Interviewer: An exposed tyrosine sits among acidic loops on our target, a CBM6 domain-containing protein from Halobacteria.

The target sequence is: MSHRANYATLYLGVQLAPERRVLDLDWATNVGDTTDVYEFEVPTDDAQDAYVGLQAFDVGEYGHEIEVNGEPLSGFDIPPNDGWQYWVDTLTDVTLREGTNTLRIRRDPDSRDAFAVGTVTVHWKEPDGSI

The starting antibody Fv is: VH: QVQLQQPGAELVRPGASVKLSCKASGYTFKRYYMNWFKQRPDQGLEWIGRIDPENGDTHYNQKFKDKAILTVDRSSSTAYMQLSSLTSEDSAVYYCTRQKVRRFVVPRLYYWGQGTSVTVSS VL: DVVMTQTPLSLPVSLGDQASISCRSSQTVLQIHGYSSLHWYLQKPGQSPKLLIYKASSQASGVPDRFSGSGSGTDFTLKISRVEAEDLGVYFCSQIGQYSVTFGGGTKLEIK

Computed backbone of the complex, before any changes:
């Protein structure tokens, strides 16, 4: 019954924008439609109750995607909002694995929406055993 | 990048069947409905139906429910439409187009195949 | 079933003119978070339809700013502020509902 919270922090600091819609943000380099793949370590194959937190800026439309371990999260939809927001949602369709896990964000290529992503955190519970 | 690849042309005989393909690439195939359309020059665009590649569920325009059967092969990321009992009225260009399936996203059709021209003649 | 009616059927213009195309649905189109599932396409001969405007007023990626859409409920309008030669072709409105997709009959934008 012993479990502990654990987490990983990913510093993206980028924007996803079509060229004509690049946001005037000196801290956020435009990566186009897709971020690099970001890696994080999970020390267990029994991670439970995982969720993701994400700083987002100037999201104009629903429909952007976050991928964990190469799979788009179903139901993950950052709501539109002017300015900064912090969005949290559960990882219901993806299993974290022991060792290296990956995260990537994709802009909806159908739309002209441009937004920025600051810090992303991934949280889970893990066994707090005698190992 | 997203691509929907269709054969350019099919020549078929009246009374036969044809199976049209739409090979998808550049995206997660099971996360998007695949829609099919018929276009004759004098009739504009007619929706035939759509299929959910995740589970095979279909919705058809009633006009086409006895004409078309939609299927998918997830292992090859390919959608298929079989047209049966072909007549000259089935001569048209047939398009596939994907539809994002997301809870709060207004559905729209941004990516289209280039179309398959089906000619039914003896 | 939702019937989409476009007017005019043909719209002759000179290059540089403003153009306006109307679309009416037989019933309120599907709405998600207050946005109408109503879209505008341009089709040129021998090509597949190209999405211009979605959810009534949002420009699709790669679409010039001279295209704008407006309307709600059952009455919708596409406007082109200054027609260019590349804009000539047939324009369609379309609705996408839970159980049906229908297109308007089209409006041909052509040179006078």
């Amino acid at each position: 019954m012993s479990h502990r919270a654990n987490y990983a922090t990913l510093y993206l600091g980028v924007q996803l924008a079509p060229e004509r819609r690049v946001l005037d943000l000196d801290w956020a380099t435009n990566v186009g439609d897709t971020t690099d793949v970001y890696e994080f370590e999970v020390p267990t194959d029994d991670a439970q109750d995982a969720y993701v937190g994400l700083q987002a800026f100037d999201v104009g439309e629903y429909g952007h995607e976050i991928e964990v371990n190469g799979e788009p999260l179903s139901g993950f939809d950052i709501p539109p909002n002017d300015g900064w927001q912090y969005w949290v949602d559960t990882l219901t369709d993806v299993t974290l694995r022991e060792g290296t896990n990956t995260l990537r964000i994709r802009r909806d290529p159908d739309s002209r929406d441009a937004f920025a992503v600051g810090t992303v955190t991934v949280h889970w519970k893990e066994p707090d055993g005698s190992i | 990048q997203v691509q929907l690849q269709q054969p350019g042309a099919e020549l078929v005989r009246p009374g036969a069947s044809v199976k049209l393909s739409c090979k998808a690439s550049g995206y997660t195939f099971k996360r998007y409905y695949m829609n099919w359309f018929k276009q004759r020059p004098d009739q504009g665009l007619e929706w035939i139906g759509r299929i959910d590649p995740e589970n095979g569920d279909t919705h058809y325009n009633q006009k086409f429910k006895d004409k078309a059967i939609l299927t998918v092969d997830r292992s090859s990321s390919t959608a298929y439409m079989q047209l049966s009992s072909l007549t000259s009225e089935d001569s048209a260009v047939y398009y596939c187009t994907r539809q994002k399936v997301r809870r709060f996203v207004v559905p729209r059709l941004y990516y289209w195949g280039q179309g398959t021209s089906v000619t039914v003649s003896s | 079933d939702v019937v989409m009616t476009q007017t005019p059927l043909s719209l002759p213009v000179s290059l540089g003119d403003q153009a306006s195309i109307s679309c009416r649905s037989s019933q309120t189109v599907l709405q998600i978070h207050g946005y109408s599932s109503l879209h505008w396409y341009l089709q040129k001969p021998g090509q597949s339809p190209k999405l211009l405007i979605y959810k009534a007023s949002s420009q699709a990626s790669g679409v010039p700013d001279r295209f704008s859409g407006s309307g709600s409920g059952t009455d919708f309008t596409l406007k082109i502020s200054r027609v260019e030669a590349e804009d000539l072709g047939v324009y369609f409105c379309s609705q996408i509902g839970q159980y049906s997709v229908t297109f308007g009959g089209g409006t041909k934008l052509e040179i006078k």

How do they meet?

Designer: That tyrosine, target Tyr62, lies against heavy-chain Phe104 and Val105 in CDR-H3, whose basic residues reach nearby target carboxylates. Light-chain CDR-L2 faces target Glu61 and Arg112. Numbering is sequential along each chain. Nothing here is measured in a lab: structures and outcomes alike are computed.

Interviewer: What do heavy-chain Arg108Gly and Tyr111Phe mean for binding?

Designer: Greatly reduced predicted binding. In the starting design, our first template, these CDR-H3 residues meet one target loop: the arginine pairs with Asp108 and Asp110, and the tyrosine rests on Pro109. The variant has no reliable pose. Losing the charge is the likelier cause, though neither substitution is isolated.

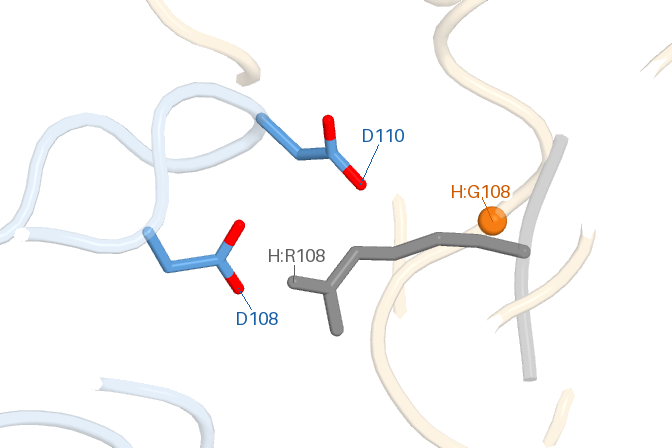
Heavy-chain Arg108Gly is overlaid on the template's pose near target Asp108 and Asp110, with the old side chain gray, the new orange and target residues blue. Dashes in these pictures mark polar contacts in a single prediction; the text follows the consensus of the predictions, so the two can differ.

Interviewer: True or false: light-chain His33Tyr with Ala60Thr would impair recognition?

Designer: True, severely, the prediction says. The CDR-L1 histidine only grazes target Tyr62, as the CDR-L2 alanine does target Asp110 and Arg112. Such faint contacts don't explain why the variant cannot be placed with confidence.

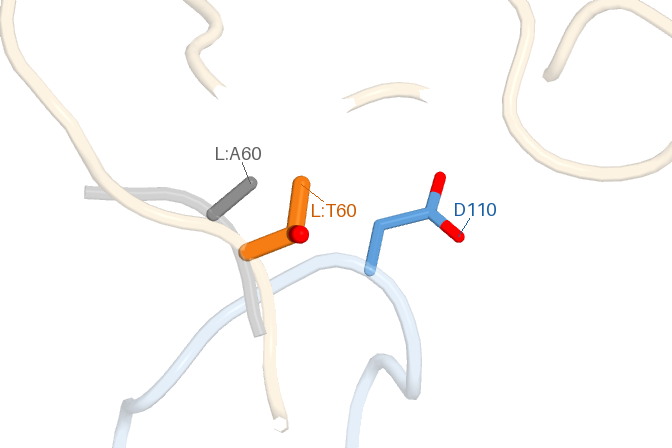
Light-chain Ala60Thr is shown beside target Asp110.

Interviewer: Should light-chain Ser58Thr go into affinity maturation?

Designer: Yes; it is predicted to boost binding, and becomes the template. Threonine adds a methyl group in CDR-L2, but either residue merely brushes target Glu61, and light-chain Tyr54 loses its packing against target Ser111. The contacts leave the gain unexplained.

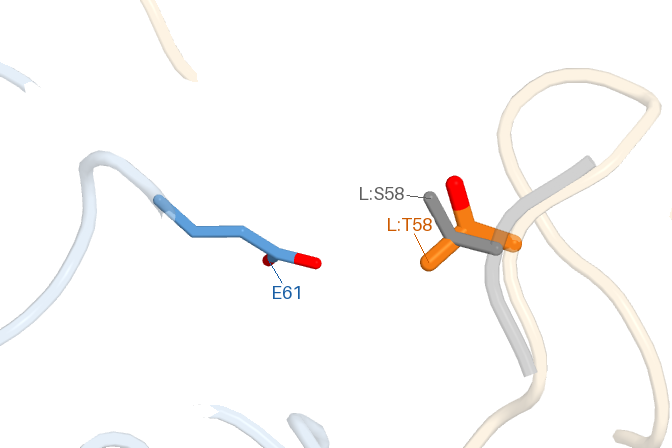
Light-chain Ser58Thr is shown beside target Glu61.

Interviewer: How would you classify light-chain Tyr54His with Thr58Ser?

Designer: Strongly affinity-reducing, as modelled, with no dependable pose. The framework tyrosine hydrogen-bonds to target Glu61 and lies against it, which the shorter histidine may not manage. The variant also undoes the favorable threonine, so the blame may be shared.

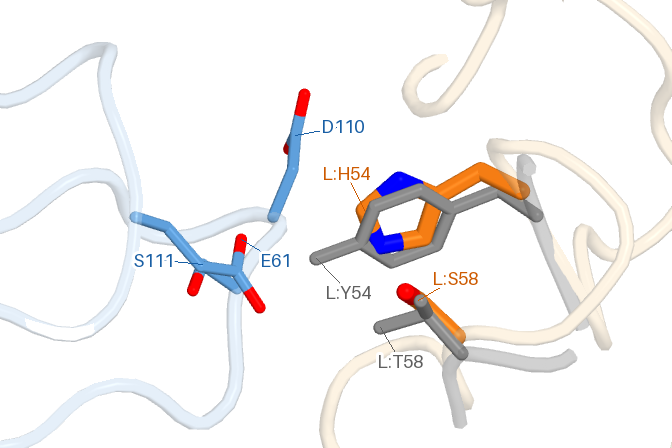
Light-chain Tyr54His and Thr58Ser appear with target Glu61, Asp110 and Ser111.

Interviewer: How do heavy-chain Thr28Phe and light-chain Gln59Tyr change affinity?

Designer: They probably raise it, by prediction, and both join the template. In CDR-H1, threonine touches target Pro72, while the larger phenylalanine also reaches target Glu67. The new tyrosine keeps glutamine's packing against target Arg112 but loses its hydrogen bond.

Elsewhere, heavy-chain Arg108 moves a salt bridge from target Asp110 to Glu61, and heavy-chain Arg98 takes up that aspartate. Heavy-chain Tyr32 and light-chain Ser61 lose their hydrogen bonds to the target. Broader aromatic packing may help, as may the rearranged charges.

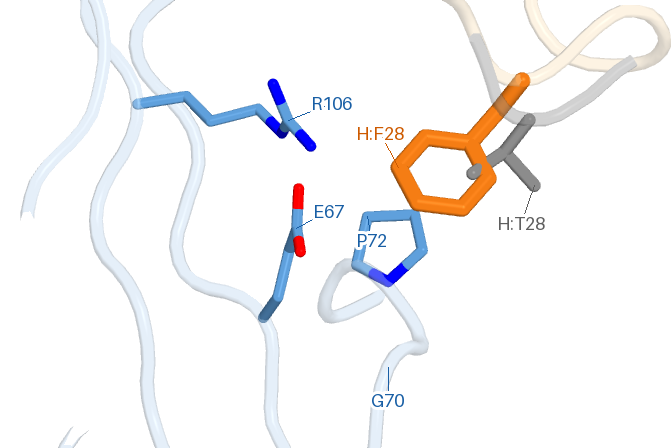
Heavy-chain Thr28Phe appears with target Glu67, Gly70, Pro72 and Arg106.

Interviewer: Summarise the effect of heavy-chain Tyr32Arg with Tyr110Phe.

Designer: Much weaker computed binding, and an uncertain pose. Heavy-chain Tyr32 skims target Asp110, while heavy-chain Tyr110 packs against it. Either the new arginine or the missing hydroxyl could be responsible; adding positive charge near an acid guarantees nothing.

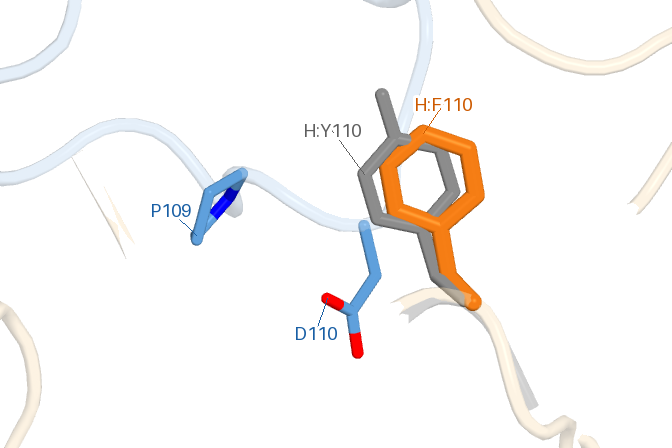
Heavy-chain Tyr110Phe is shown with target Pro109 and Asp110.

Interviewer: True or false: heavy-chain Arg98Lys with Arg108Tyr would impair recognition?

Designer: True; predicted recognition falls sharply, leaving no trustworthy pose. Heavy-chain Arg98 pairs with target Asp110, while heavy-chain Arg108 bridges target Glu61 and Asp108 and hydrogen-bonds to the Asp110 backbone. Tyrosine lacks the charge and lysine the broad guanidinium group, so this network plausibly unravels.

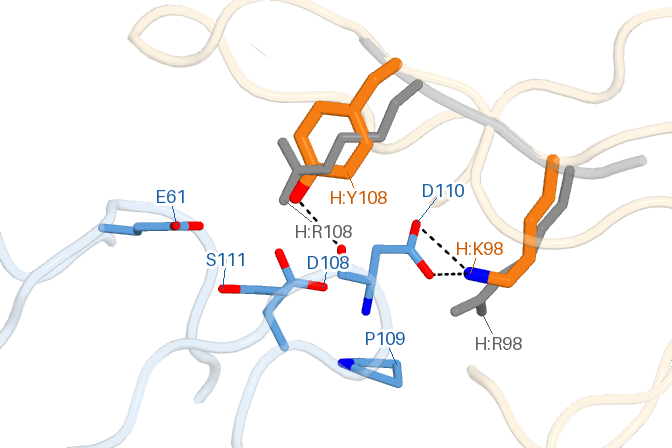
Heavy-chain Arg108Tyr and Arg98Lys appear with target Glu61 and Asp108 through Ser111.

Interviewer: Should light-chain Lys55Glu be taken forward?

Designer: Optional; predicted binding is about the same, and the template keeps lysine. A salt bridge to target Glu61 gives way to neighboring like charges, which would normally cost something. Perhaps that bridge contributes little, or new packing compensates: heavy-chain Arg102 against target Asp77, and light-chain Tyr54 against target Ser111.

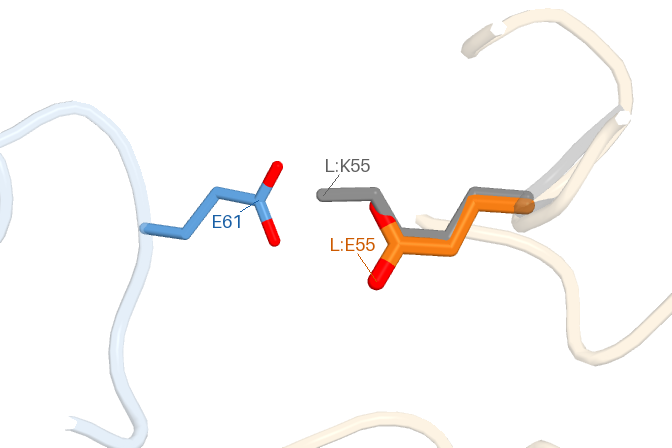
Light-chain Lys55Glu is shown beside target Glu61.

Interviewer: Classify heavy-chain Arg31Phe with light-chain Tyr54Gln.

Designer: Strongly affinity-reducing in the prediction, with no settled pose. The CDR-H1 arginine hydrogen-bonds to the backbone of target Pro72, which a phenylalanine side chain cannot do. The tyrosine hydrogen-bonds to target Glu61 and the Arg112 backbone; glutamine is polar too, but lacks the ring and its reach. Either loss could matter.

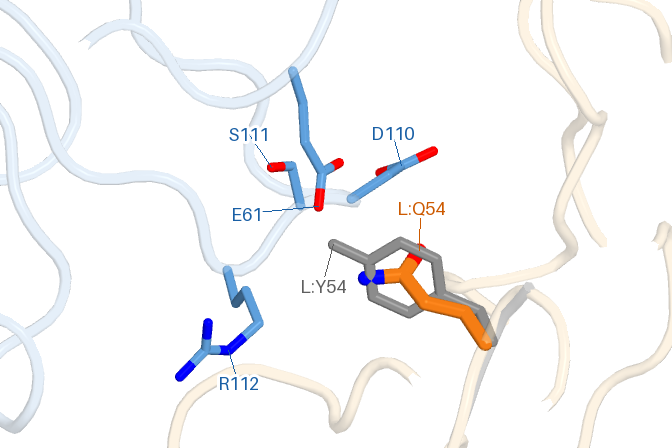
Light-chain Tyr54Gln is overlaid on the template's pose near target Glu61, Asp110, Ser111 and Arg112.

Interviewer: How do heavy-chain Lys100Arg and Arg102Gly change affinity?

Designer: They are expected to lower it greatly, and no convincing pose emerges. The template's lysine bridges target Glu65 and Asp108 and bonds to the Gly63 backbone. Its arginine bridges target Glu65 and Asp77 and bonds to the His64 and Phe76 backbones. Glycine removes that whole side chain, making it the likelier culprit, though the conservative swap is not cleared.

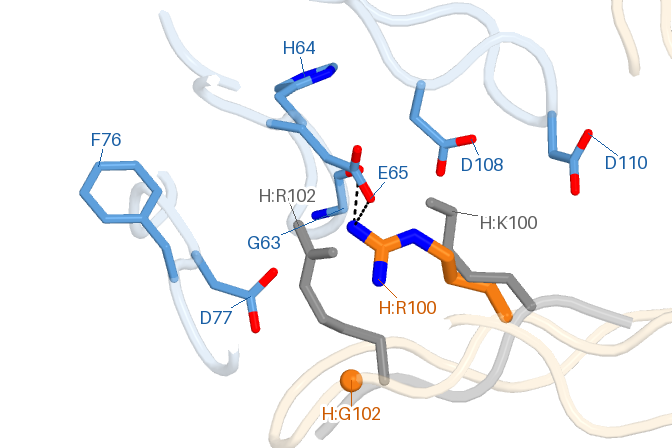
Heavy-chain Lys100Arg and Arg102Gly appear with target Gly63, His64, Glu65, Phe76, Asp77 and Asp108.

Interviewer: Summarise the effect of heavy-chain Arg31Gln with light-chain Tyr59Glu.

Designer: Reduced binding, as modelled. Glutamine still touches target Pro72 but lacks arginine's hydrogen bond to its backbone. Glutamate trades tyrosine's packing against target Arg112 for a salt bridge with target Arg21. Heavy-chain Lys100 also loses its bridge to target Asp108, so the new pairing apparently fails to cover the losses.

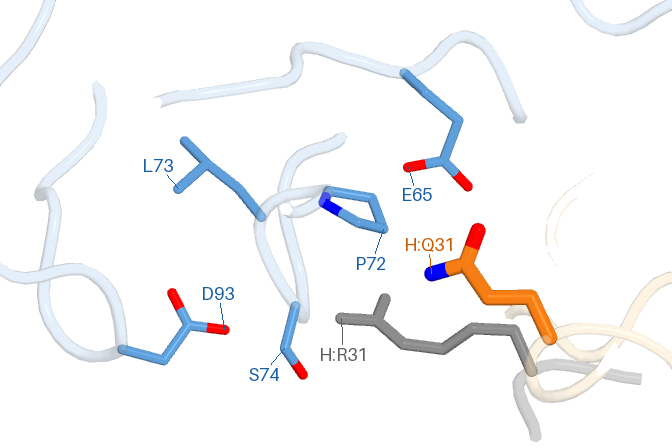
Heavy-chain Arg31Gln is shown with target Glu65, Pro72, Leu73 and Ser74.

Interviewer: True or false: heavy-chain Lys100Asn with Phe104His would impair recognition?

Designer: True; the computed loss is large and the pose unresolved. Short, neutral asparagine cannot reproduce lysine's salt bridges to target Glu65 and Asp108, and histidine offers target Tyr62 a smaller, more polar ring than phenylalanine does. Both may contribute.

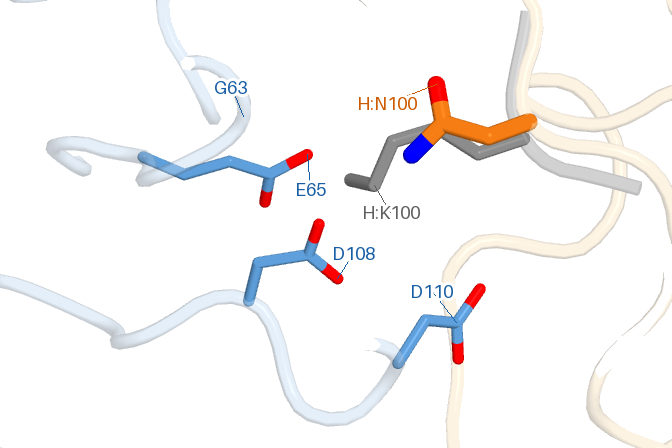
Heavy-chain Lys100Asn appears with target Gly63, Glu65, Asp108 and Asp110.

Interviewer: Should light-chain Tyr54Val and Ser61His go into affinity maturation?

Designer: No; they are predicted to undermine binding badly. Histidine settles against target Pro18 and Arg112, which serine hardly reaches. But valine makes no stable target contact, giving up tyrosine's hold on Glu61 and the Arg112 backbone, and heavy-chain Arg108 loses its bridge to target Asp108. Every variant replacing this tyrosine fares far worse, which implicates it, although it never changes alone.

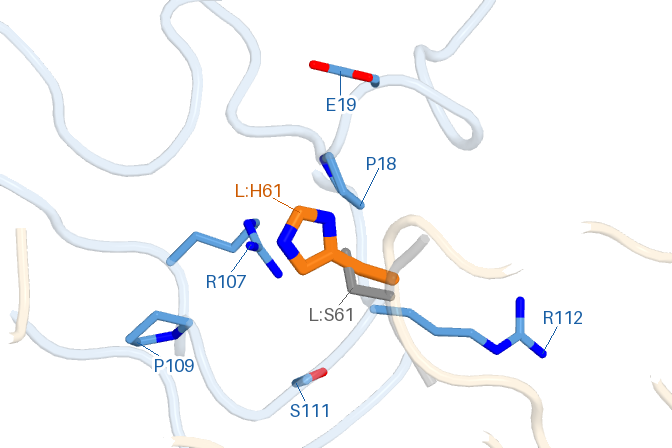
Light-chain Ser61His is shown with target Pro18, Ser111 and Arg112.

Interviewer: Classify light-chain Tyr59Gln with Ser61Asp.

Designer: Affinity-enhancing, by prediction, and both enter the template. The restored glutamine only grazes target Arg112, where tyrosine packs, while aspartate turns serine's glancing contacts with target Pro18 and Arg112 into packing. A negative charge may suit that arginine's surroundings, but no salt bridge appears, and neither substitution earns sole credit.

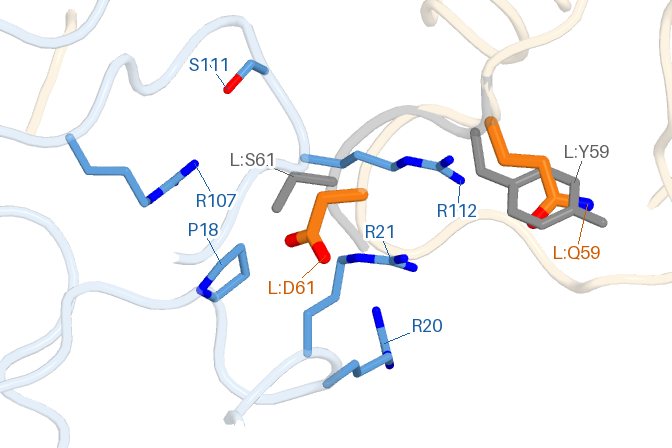
Light-chain Ser61Asp and Tyr59Gln appear with target Pro18, Arg20, Arg21 and Arg112.

Interviewer: How does heavy-chain Phe28Asp change affinity?

Designer: It probably lowers it, the prediction says, so phenylalanine stays. The ring lies against target Glu67 and Pro72, whereas aspartate holds no lasting contact and may be repelled by the glutamate. Heavy-chain Arg31 also swaps its bond to the target's Pro72 backbone for a salt bridge with Glu65.

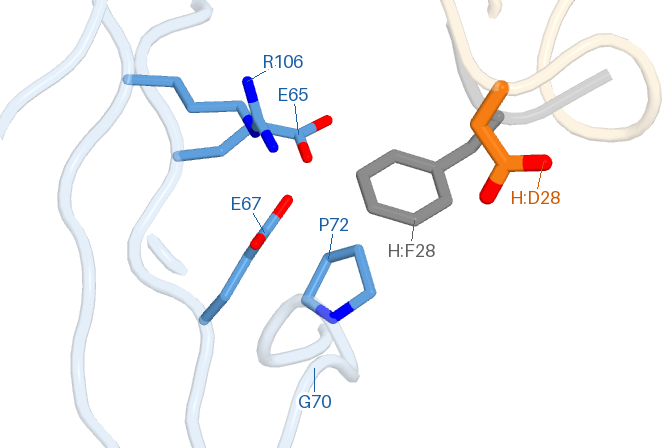
Heavy-chain Phe28Asp is shown with target Glu65, Glu67 and Pro72.

Interviewer: Which design comes out best overall?

Designer: The one carrying heavy-chain Thr28Phe with light-chain Ser58Thr and Ser61Asp. It is predicted to bind far better than the start, with a confidently modelled interface in which light-chain Thr58 now rests against target Arg112.

Its sequence is: VH: QVQLQQPGAELVRPGASVKLSCKASGYFFKRYYMNWFKQRPDQGLEWIGRIDPENGDTHYNQKFKDKAILTVDRSSSTAYMQLSSLTSEDSAVYYCTRQKVRRFVVPRLYYWGQGTSVTVSS VL: DVVMTQTPLSLPVSLGDQASISCRSSQTVLQIHGYSSLHWYLQKPGQSPKLLIYKASTQADGVPDRFSGSGSGTDFTLKISRVEAEDLGVYFCSQIGQYSVTFGGGTKLEIK

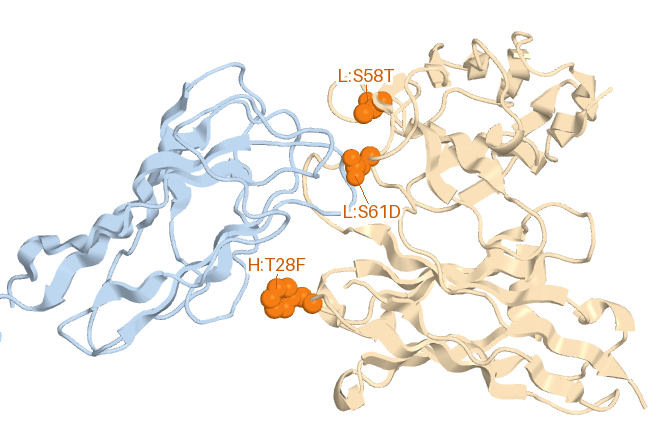
The final complex shows the target in pale blue and the binder in pale orange, with side chains that differ from the start as orange spheres.

Interviewer: What does this target want from a binder?

Designer: The predictions favor a basic CDR-H3, with heavy-chain Arg98, Lys100, Arg102 and Arg108 meeting the target's carboxylates and backbone. Around that core, they favor keeping heavy-chain Phe104 against target Tyr62, heavy-chain Tyr110 against target Asp110, and heavy-chain Arg31 bonded to the target's Pro72 backbone. Light-chain Tyr54 supplies both a ring and a hydroxyl at target Glu61.

At the edges, they favor an aromatic ring at heavy-chain 28, threonine at light-chain 58, and aspartate at light-chain 61 alongside glutamine at 59, while light-chain 55 tolerates charge reversal. They argue against an acid at heavy-chain 28 and, on the evidence of paired substitutions, against stripping the CDR-H3 charges or replacing light-chain Tyr54.